# Tuning a nanobody against a SWIM-type domain protein

The target, a SWIM-type domain-containing protein from Thermoprotei: MSGSSPEDECSDISEGLGEKSREKAKKAAKEGRVVLVYKEPEIAFFLGSDGDYLVVPYTYCSCKDFSLNVIARKRRKACYHMLSYCLSKSMGTLVEHQVRDRVELTSFVRETLLGGRAEGLRKLINITESSRKGEK

The starting nanobody: QVQLQESGGGLVQAGGSLRLSCAASGSISSILRRGWYRQAPGKEREFVAAIYRGGMTDYADSVKGRFTISRDNAKNTVYLQMNSLKPEDTAVYYCAVTLIARSTPSYWGQGTQVTVSS

Modelled complex:
Amino acid sequence: MSGSSPEDECSDISEGLGEKSREKAKKAAKEGRVVLVYKEPEIAFFLGSDGDYLVVPYTYCSCKDFSLNVIARKRRKACYHMLSYCLSKSMGTLVEHQVRDRVELTSFVRETLLGGRAEGLRKLINITESSRKGEK
Amino acid sequence: QVQLQESGGGLVQAGGSLRLSCAASGSISSILRRGWYRQAPGKEREFVAAIYRGGMTDYADSVKGRFTISRDNAKNTVYLQMNSLKPEDTAVYYCAVTLIARSTPSYWGQGTQVTVSS
Repeated sequence: MSGSSPEDECSDISEGLGEKSREKAKKAAKEGRVVLVYKEPEIAFFLGSDGDYLVVPYTYCSCKDFSLNVIARKRRKACYHMLSYCLSKSMGTLVEHQVRDRVELTSFVRETLLGGRAEGLRKLINITESSRKGEK
Repeated sequence: QVQLQESGGGLVQAGGSLRLSCAASGSISSILRRGWYRQAPGKEREFVAAIYRGGMTDYADSVKGRFTISRDNAKNTVYLQMNSLKPEDTAVYYCAVTLIARSTPSYWGQGTQVTVSS
């Protein structure tokens, strides 16, 4: 077997992330929570249980951890949502759903940034988020 | 809504082979992975094999090298080729579908019995 694991392939961007964050990223990647919707440039969404985030791989995430700890305080190179993208790609669990046009892309971005969830995207890929009361 | 139908189970002597099939019907746009689980009498249901929407496969250690999961997207069917069967492979085998954003299967088939005799 090749000597490269997903964690090894993504080690550069995981710098500064603690073990809990790395495990959250791996779990999210295994659950298919990262959806790539546009390829040039690559634009993805992280579909979380408590909110969704716009992810521009290796460049930007709309979450507060990115703005505070990557940009302002420079404590780490990426938030765990960005690590999840790298892990998803390396594991082969990245969900791809190419938008039809830029209007659809803009609507997903606007819903996420203004409303906290990519509702249109979730409907298109037919995701039903599990409730806090239990599965199903 | 997805419905799953297993077929291909039966009785086989140790060292033999069986091929299980799982046909799916209904809309499946949110499927992350399709797979197989099994449950032997008195034991917990355990993971056997899965194939992800992107083509990656995963196997339980106990079946690696003996079992192969594959799919035919045109027929909306997943297969489990089981070779070098052992008595400890005796179980009810369940086809399962796990949706995006889930850790555990969301849909199950009714199961098909596989019995491996000495």

The site spans three stretches of the target: a helix and loop at K30 to R33, a patch from M91 to V95, and a mostly loop segment from I125 to S130. The binder meets them with its three variable loops, CDR1, CDR2 and CDR3, numbered here sequentially along the chain.

Every structure and binding outcome below is a prediction, with no experimental measurement behind it. Each candidate edits the running best, initially the starting nanobody, and its edits are dropped unless it takes that place.

## CDR2 and the target's M91 to V95 patch

The first candidate makes R53->T and M56->F in CDR2, and the binder ends up with about the same predicted binding. The short threonine gives up arginine's contact with target V95, while phenylalanine rests against target M91 as methionine did. The pose shifts, gaining contacts with target K30 and losing some along target N126 to T128. These may cancel out, and the starting design stays.

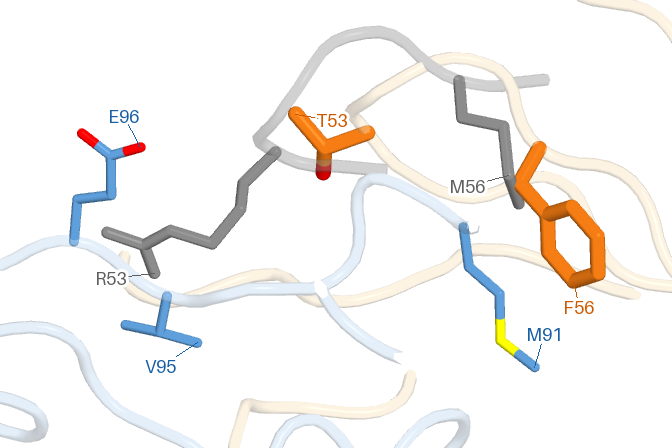
M56->F and R53->T near target M91, V95 and E96, with old side chains gray, new ones orange and target residues blue. Here and below, any dashes link polar atoms that lie close in one sampled model; the text goes by what most predictions agree on, which may be fewer bonds.

## CDR1 and its neighboring loops

The binder bearing L32->Y and R33->D in CDR1 is predicted to stick far worse than the running best. Its L32 lay against target E31 and G32, and its R33 only grazed target K30. No reliable pose emerges, so either the larger ring or the reversed charge could be responsible.

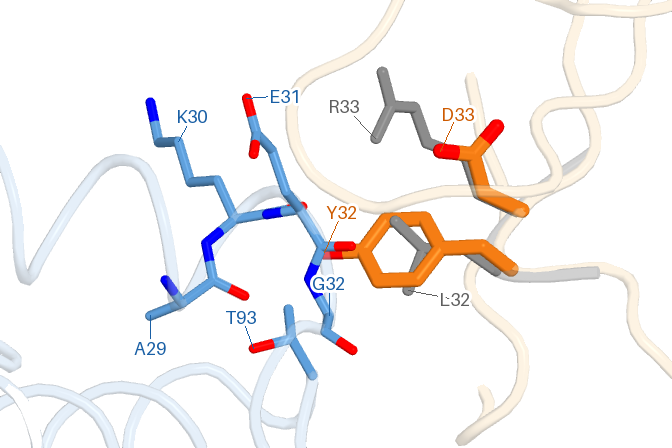
L32->Y and R33->D laid onto the earlier pose, near target K30, E31 and G32.

Against the running best, L32->R with A101->G in CDR3 likely loses heavily on binding. Binder A101 formed backbone hydrogen bonds to target E31 and R33. Glycine could keep those in principle but may loosen the loop, and arginine brings charge near target R33. The placement is too uncertain to check either idea.

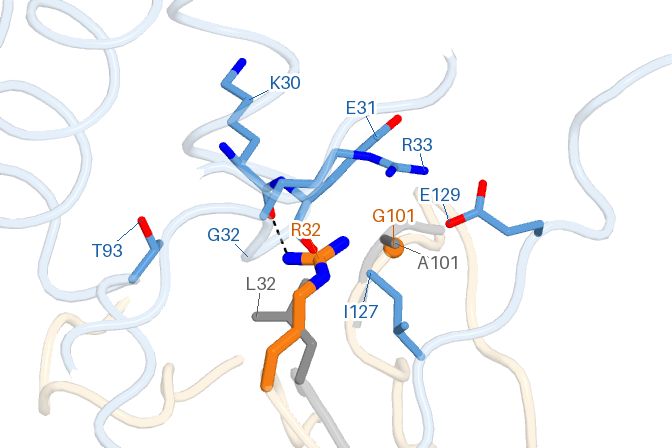
L32->R and A101->G near target E31, G32 and R33.

If S30->G in CDR1 and R53->W were made, binding would probably be severely compromised. Serine touched target N126 and arginine touched target V95. One side chain disappears and the other becomes a rigid double ring, but without a trustworthy pose the blame cannot be divided.

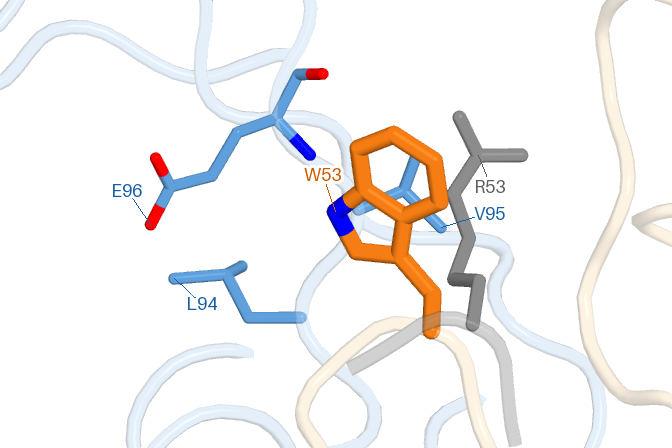
R53->W near target L94, V95 and E96.

As for S30->Y, R33->F and S103->R in CDR3, predicted binding ends up far worse, with no dependable pose. Binder S103 hydrogen-bonded to target E31. Arginine might seem a natural partner for that glutamate, but it is much longer and arrives alongside two new rings in CDR1.

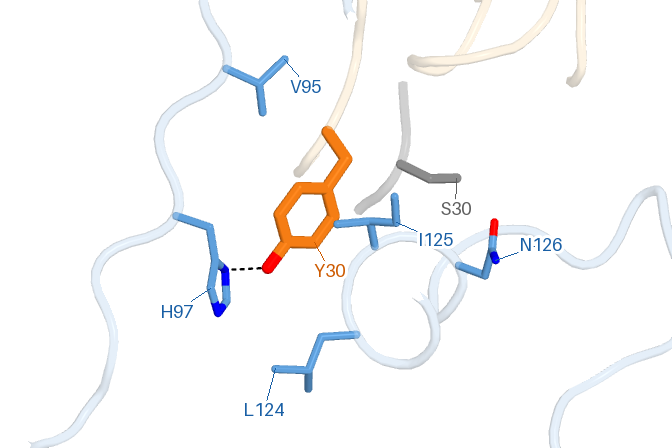
S30->Y near target L124, I125 and N126.

## CDR3 and CDR1 around the target's E31 and I127

The binder bearing R33->K, A101->D and R102->A is expected to hold the target far less well than the running best, and finds no convincing placement. Its R102 hydrogen-bonded to the backbone of target T128, which an alanine side chain cannot do. Aspartate at 101 would also sit near target E31, where like charges may repel.

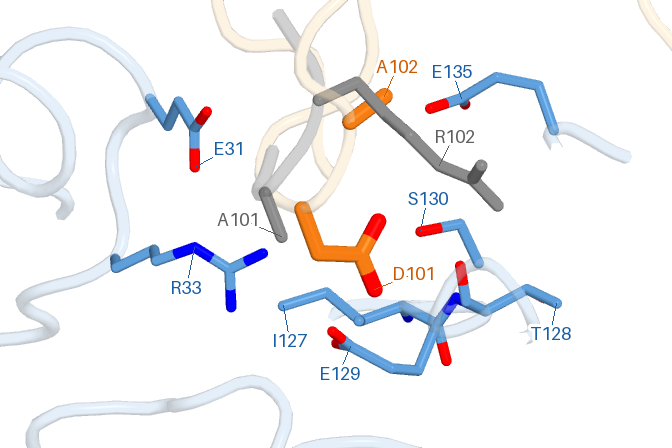
A101->D and R102->A laid onto the earlier pose, near target E31, R33 and T128.

Against the running best, R53->Q with I100->F in CDR3 likely loses on binding. Glutamine makes no lasting contact. Isoleucine bridged target V95 and I127, whereas phenylalanine reaches only V95. The pose shifts toward target K30, and hydrogen bonds from binder R102 and S103 disappear. A rigid ring may suit this spot poorly, though the other edit could contribute.

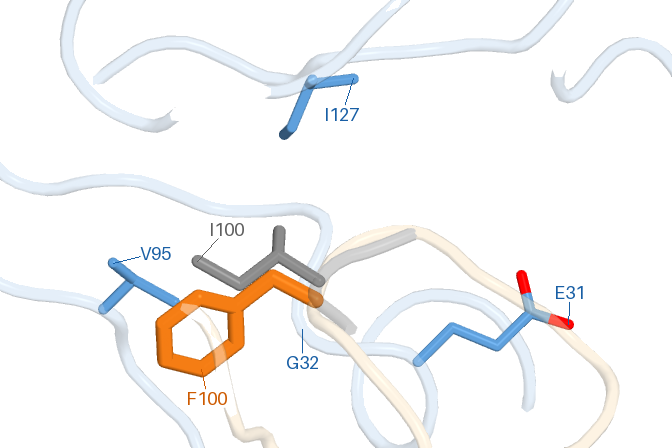
I100->F near target G32, V95 and I127.

If L32->N and I100->M were made, binding would probably be improved. Where leucine only leaned on the target, asparagine hydrogen-bonds to the backbone of target K30 and E31. Its amide is a plausible partner for exposed backbone at a helix end. Flexible methionine keeps target V95 and I127 and adds G32 and I125.

The pose shifts, with binder S30 gaining a hydrogen bond to the backbone of target I125 and binder R102 losing its bond to target T128. Neither edit can take sole credit, and both enter the new running best.

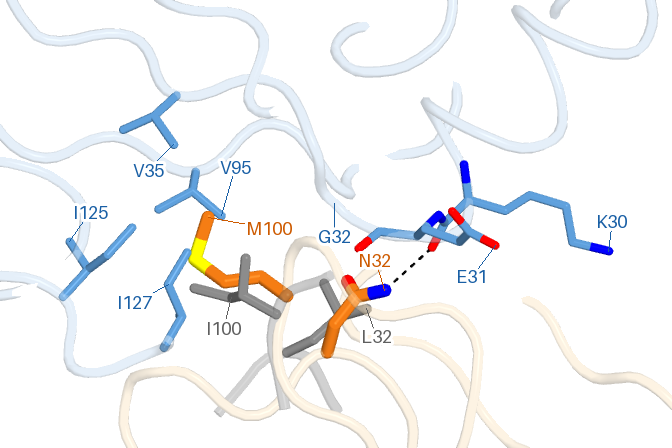
I100->M and L32->N among target K30, E31, V95, I125 and I127.

## CDR2 and CDR3 at the edges of the site

As for G54->L in CDR2 and Y107->F in CDR3, the binder ends up far worse in predicted binding, with no credible pose. Glycine skimmed target M91 to T93, and tyrosine brushed target E129. Leucine may crowd the close approach to target G92, although the lost hydroxyl is not tested separately.

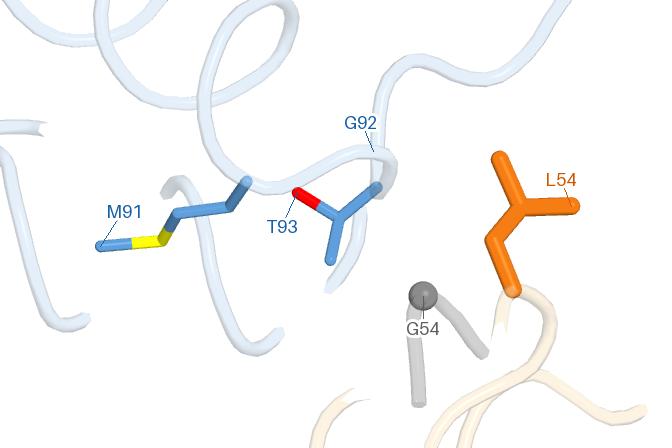
G54->L near target M91, G92 and T93.

The binder bearing M56->F and R102->K is predicted to stick worse than the running best. Position 56 swaps contact with target K30 for M91. Arginine had been hydrogen-bonding to the backbone of target I127, while lysine makes only glancing contacts, suggesting that positive charge alone is not enough. Binder R53 also loses target V95, and binder M100 loses target G32.

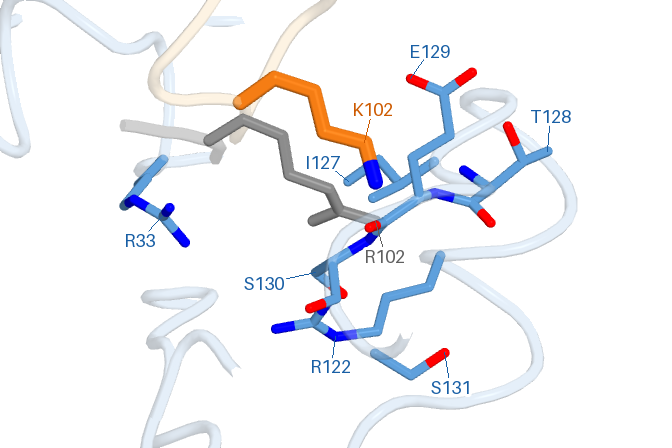
R102->K near target R33 and I127 to S130.

Against the running best, the trio R33->N, D58->E in CDR2 and R102->H likely wins on binding. Binder position 33 has no steady contact before or after, and the longer glutamate preserves the salt bridge to target K30. Histidine trades the hydrogen bond to target I127 for contact with target E129 and S130, so a compact ring may suit this loop.

Elsewhere, binder N32 keeps its hydrogen bond to target K30 but now simply touches E31, and binder S30 exchanges its bond to target I125 for contact with N126. The source of the gain is unclear, and all three edits carry forward.

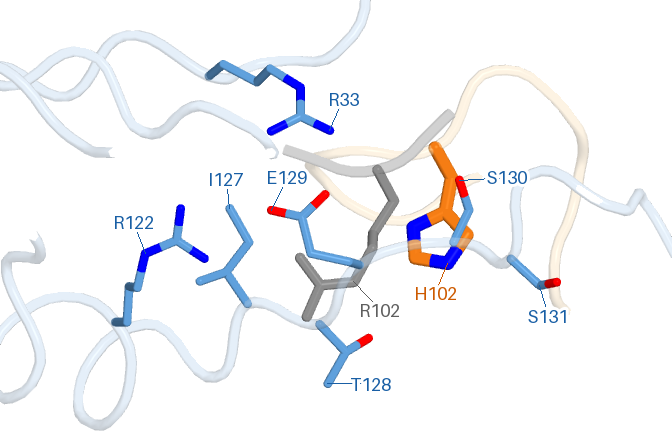
R102->H near target I127, T128, E129 and S130.

## Backbone contacts at the target's K30 and G92

If N32->L and H102->R were made, binding would probably be badly compromised. Both restore starting residues, yet no reliable pose results. Leucine cannot reproduce asparagine's hydrogen bond to target K30, and histidine's fit against target E129 and S130 goes too. Since both starting residues were tolerated earlier, their value seems to depend on the surrounding sequence.

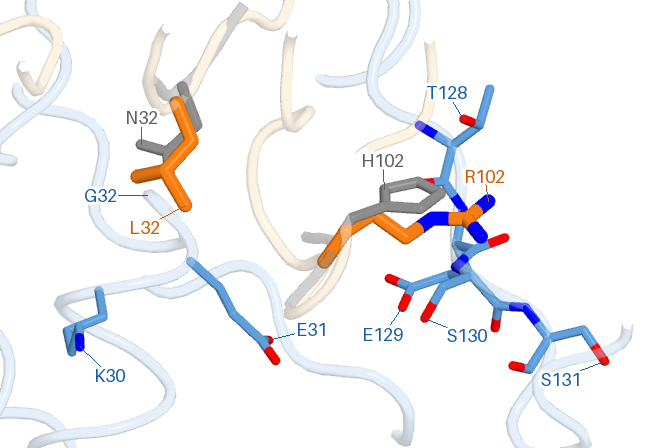
N32->L and H102->R laid onto the earlier pose, near target K30, E31, E129 and S130.

As for N32->Y, G54->Y and A101->V, predicted binding ends up far worse and the placement is uncertain. In the running best, all three positions hydrogen-bond to target backbone, at K30, G92 and E31 respectively. Such bonds need a close approach, which larger side chains may obstruct.

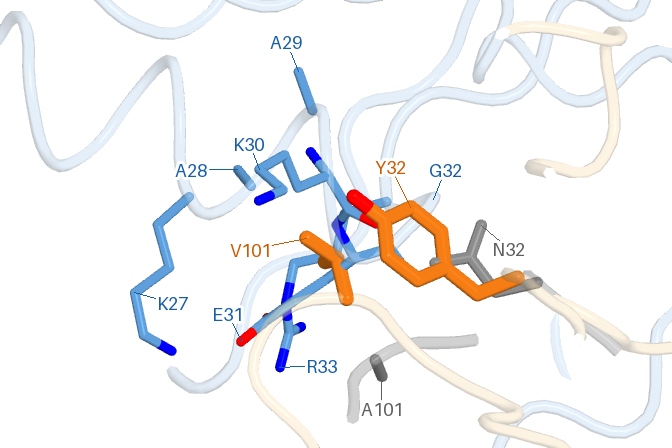
A101->V and N32->Y laid onto the earlier pose, near target K30 to R33.

The binder bearing N32->T, R53->P and E58->P is expected to stick far worse than the running best, and lacks a dependable pose. The edits remove the amide and the acid that engaged target K30, plus the arginine against target V95. The prolines may also distort CDR2.

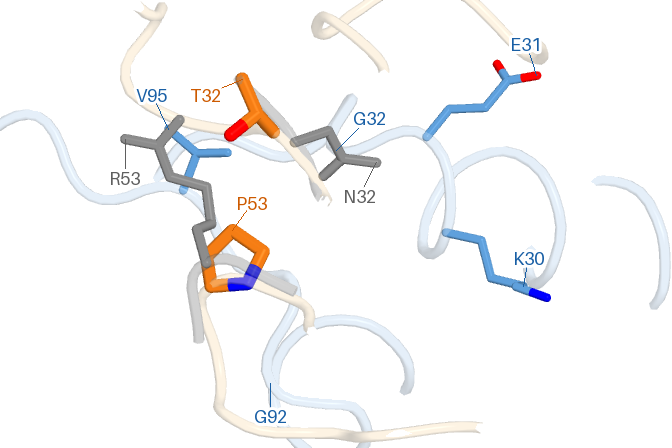
N32->T and R53->P laid onto the earlier pose, near target K30, G92 and V95.

Against the running best, Y52->F and G54->P in CDR2 with L99->F in CDR3 likely lose by a wide margin on binding. Tyrosine lay against target K30 and T93, and leucine hardly reached target T128. Proline is a natural suspect, since it restricts the backbone where glycine bonded to target G92, but no firm pose is available to confirm this.

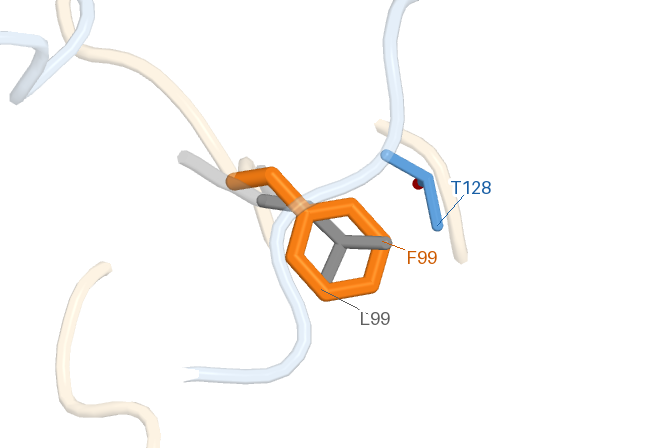
L99->F laid onto the earlier pose, near target T128.

## CDR1 and CDR3 beyond the contact surface

If R34->M in CDR1 and S106->D in CDR3 were made, binding would probably be improved. Neither position holds a steady target contact before or after. New hydrogen bonds to target backbone appear elsewhere, from binder S29 to I125, binder M56 to G92 and binder H102 to T128, while binder S30 lets go of target N126. The edits make the binder more negative and may settle its loops, but their own contacts do not explain the gain. Both are kept.

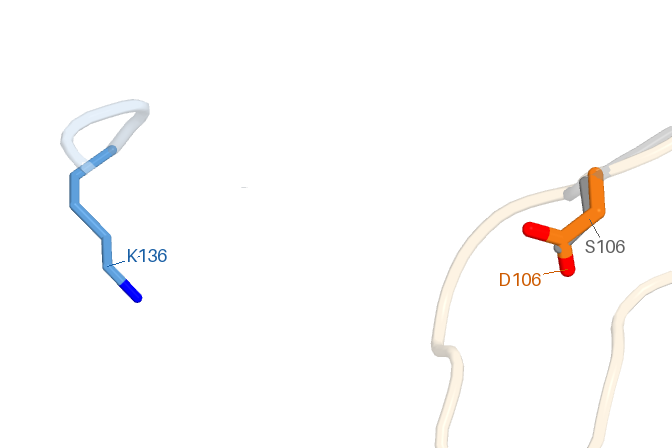
S106->D near target K136.

## What this target wants

That candidate is the best overall, with a confidently modelled interface and far better predicted binding than the start. It carries L32->N, R33->N, R34->M, D58->E, I100->M, R102->H and S106->D.

The final sequence: QVQLQESGGGLVQAGGSLRLSCAASGSISSINNMGWYRQAPGKEREFVAAIYRGGMTEYADSVKGRFTISRDNAKNTVYLQMNSLKPEDTAVYYCAVTLMAHSTPDYWGQGTQVTVSS

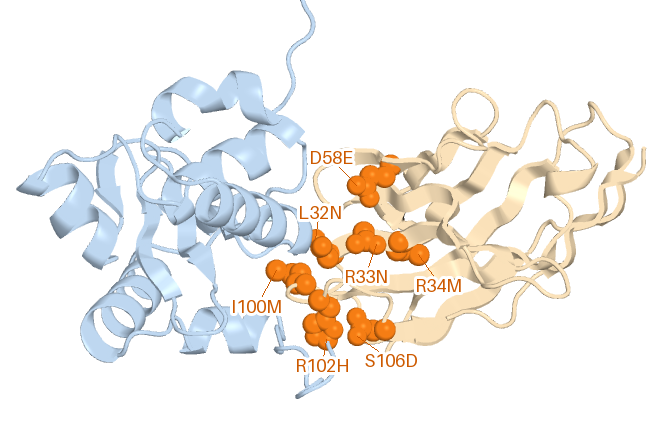
The final complex, with the target pale blue, the binder pale orange and side chains that differ from the start as orange spheres.

The predictions favor a binder that reaches the target's backbone with small or polar residues. On the binder, that means asparagine at 32 for target K30, alanine at 101 for E31, glycines at 54 and 55 for G92, serine at 29 for I125, and histidine at 102 for T128 and S130.

They also favor a flexible hydrophobic side chain at binder 100, spanning target V95, I125 and I127. An acid at 58 pairs with target K30, and serine at 103 bonds to target E31. Binder Y52, R53 and M56 cover the target's M91 to V95 patch.

The predictions disfavor candidates with bulk or proline at 54, replacements for A101, rings at 32 or 100, or the loss of N32 once installed. Because every candidate combines edits, these preferences are inferences from the combinations tried.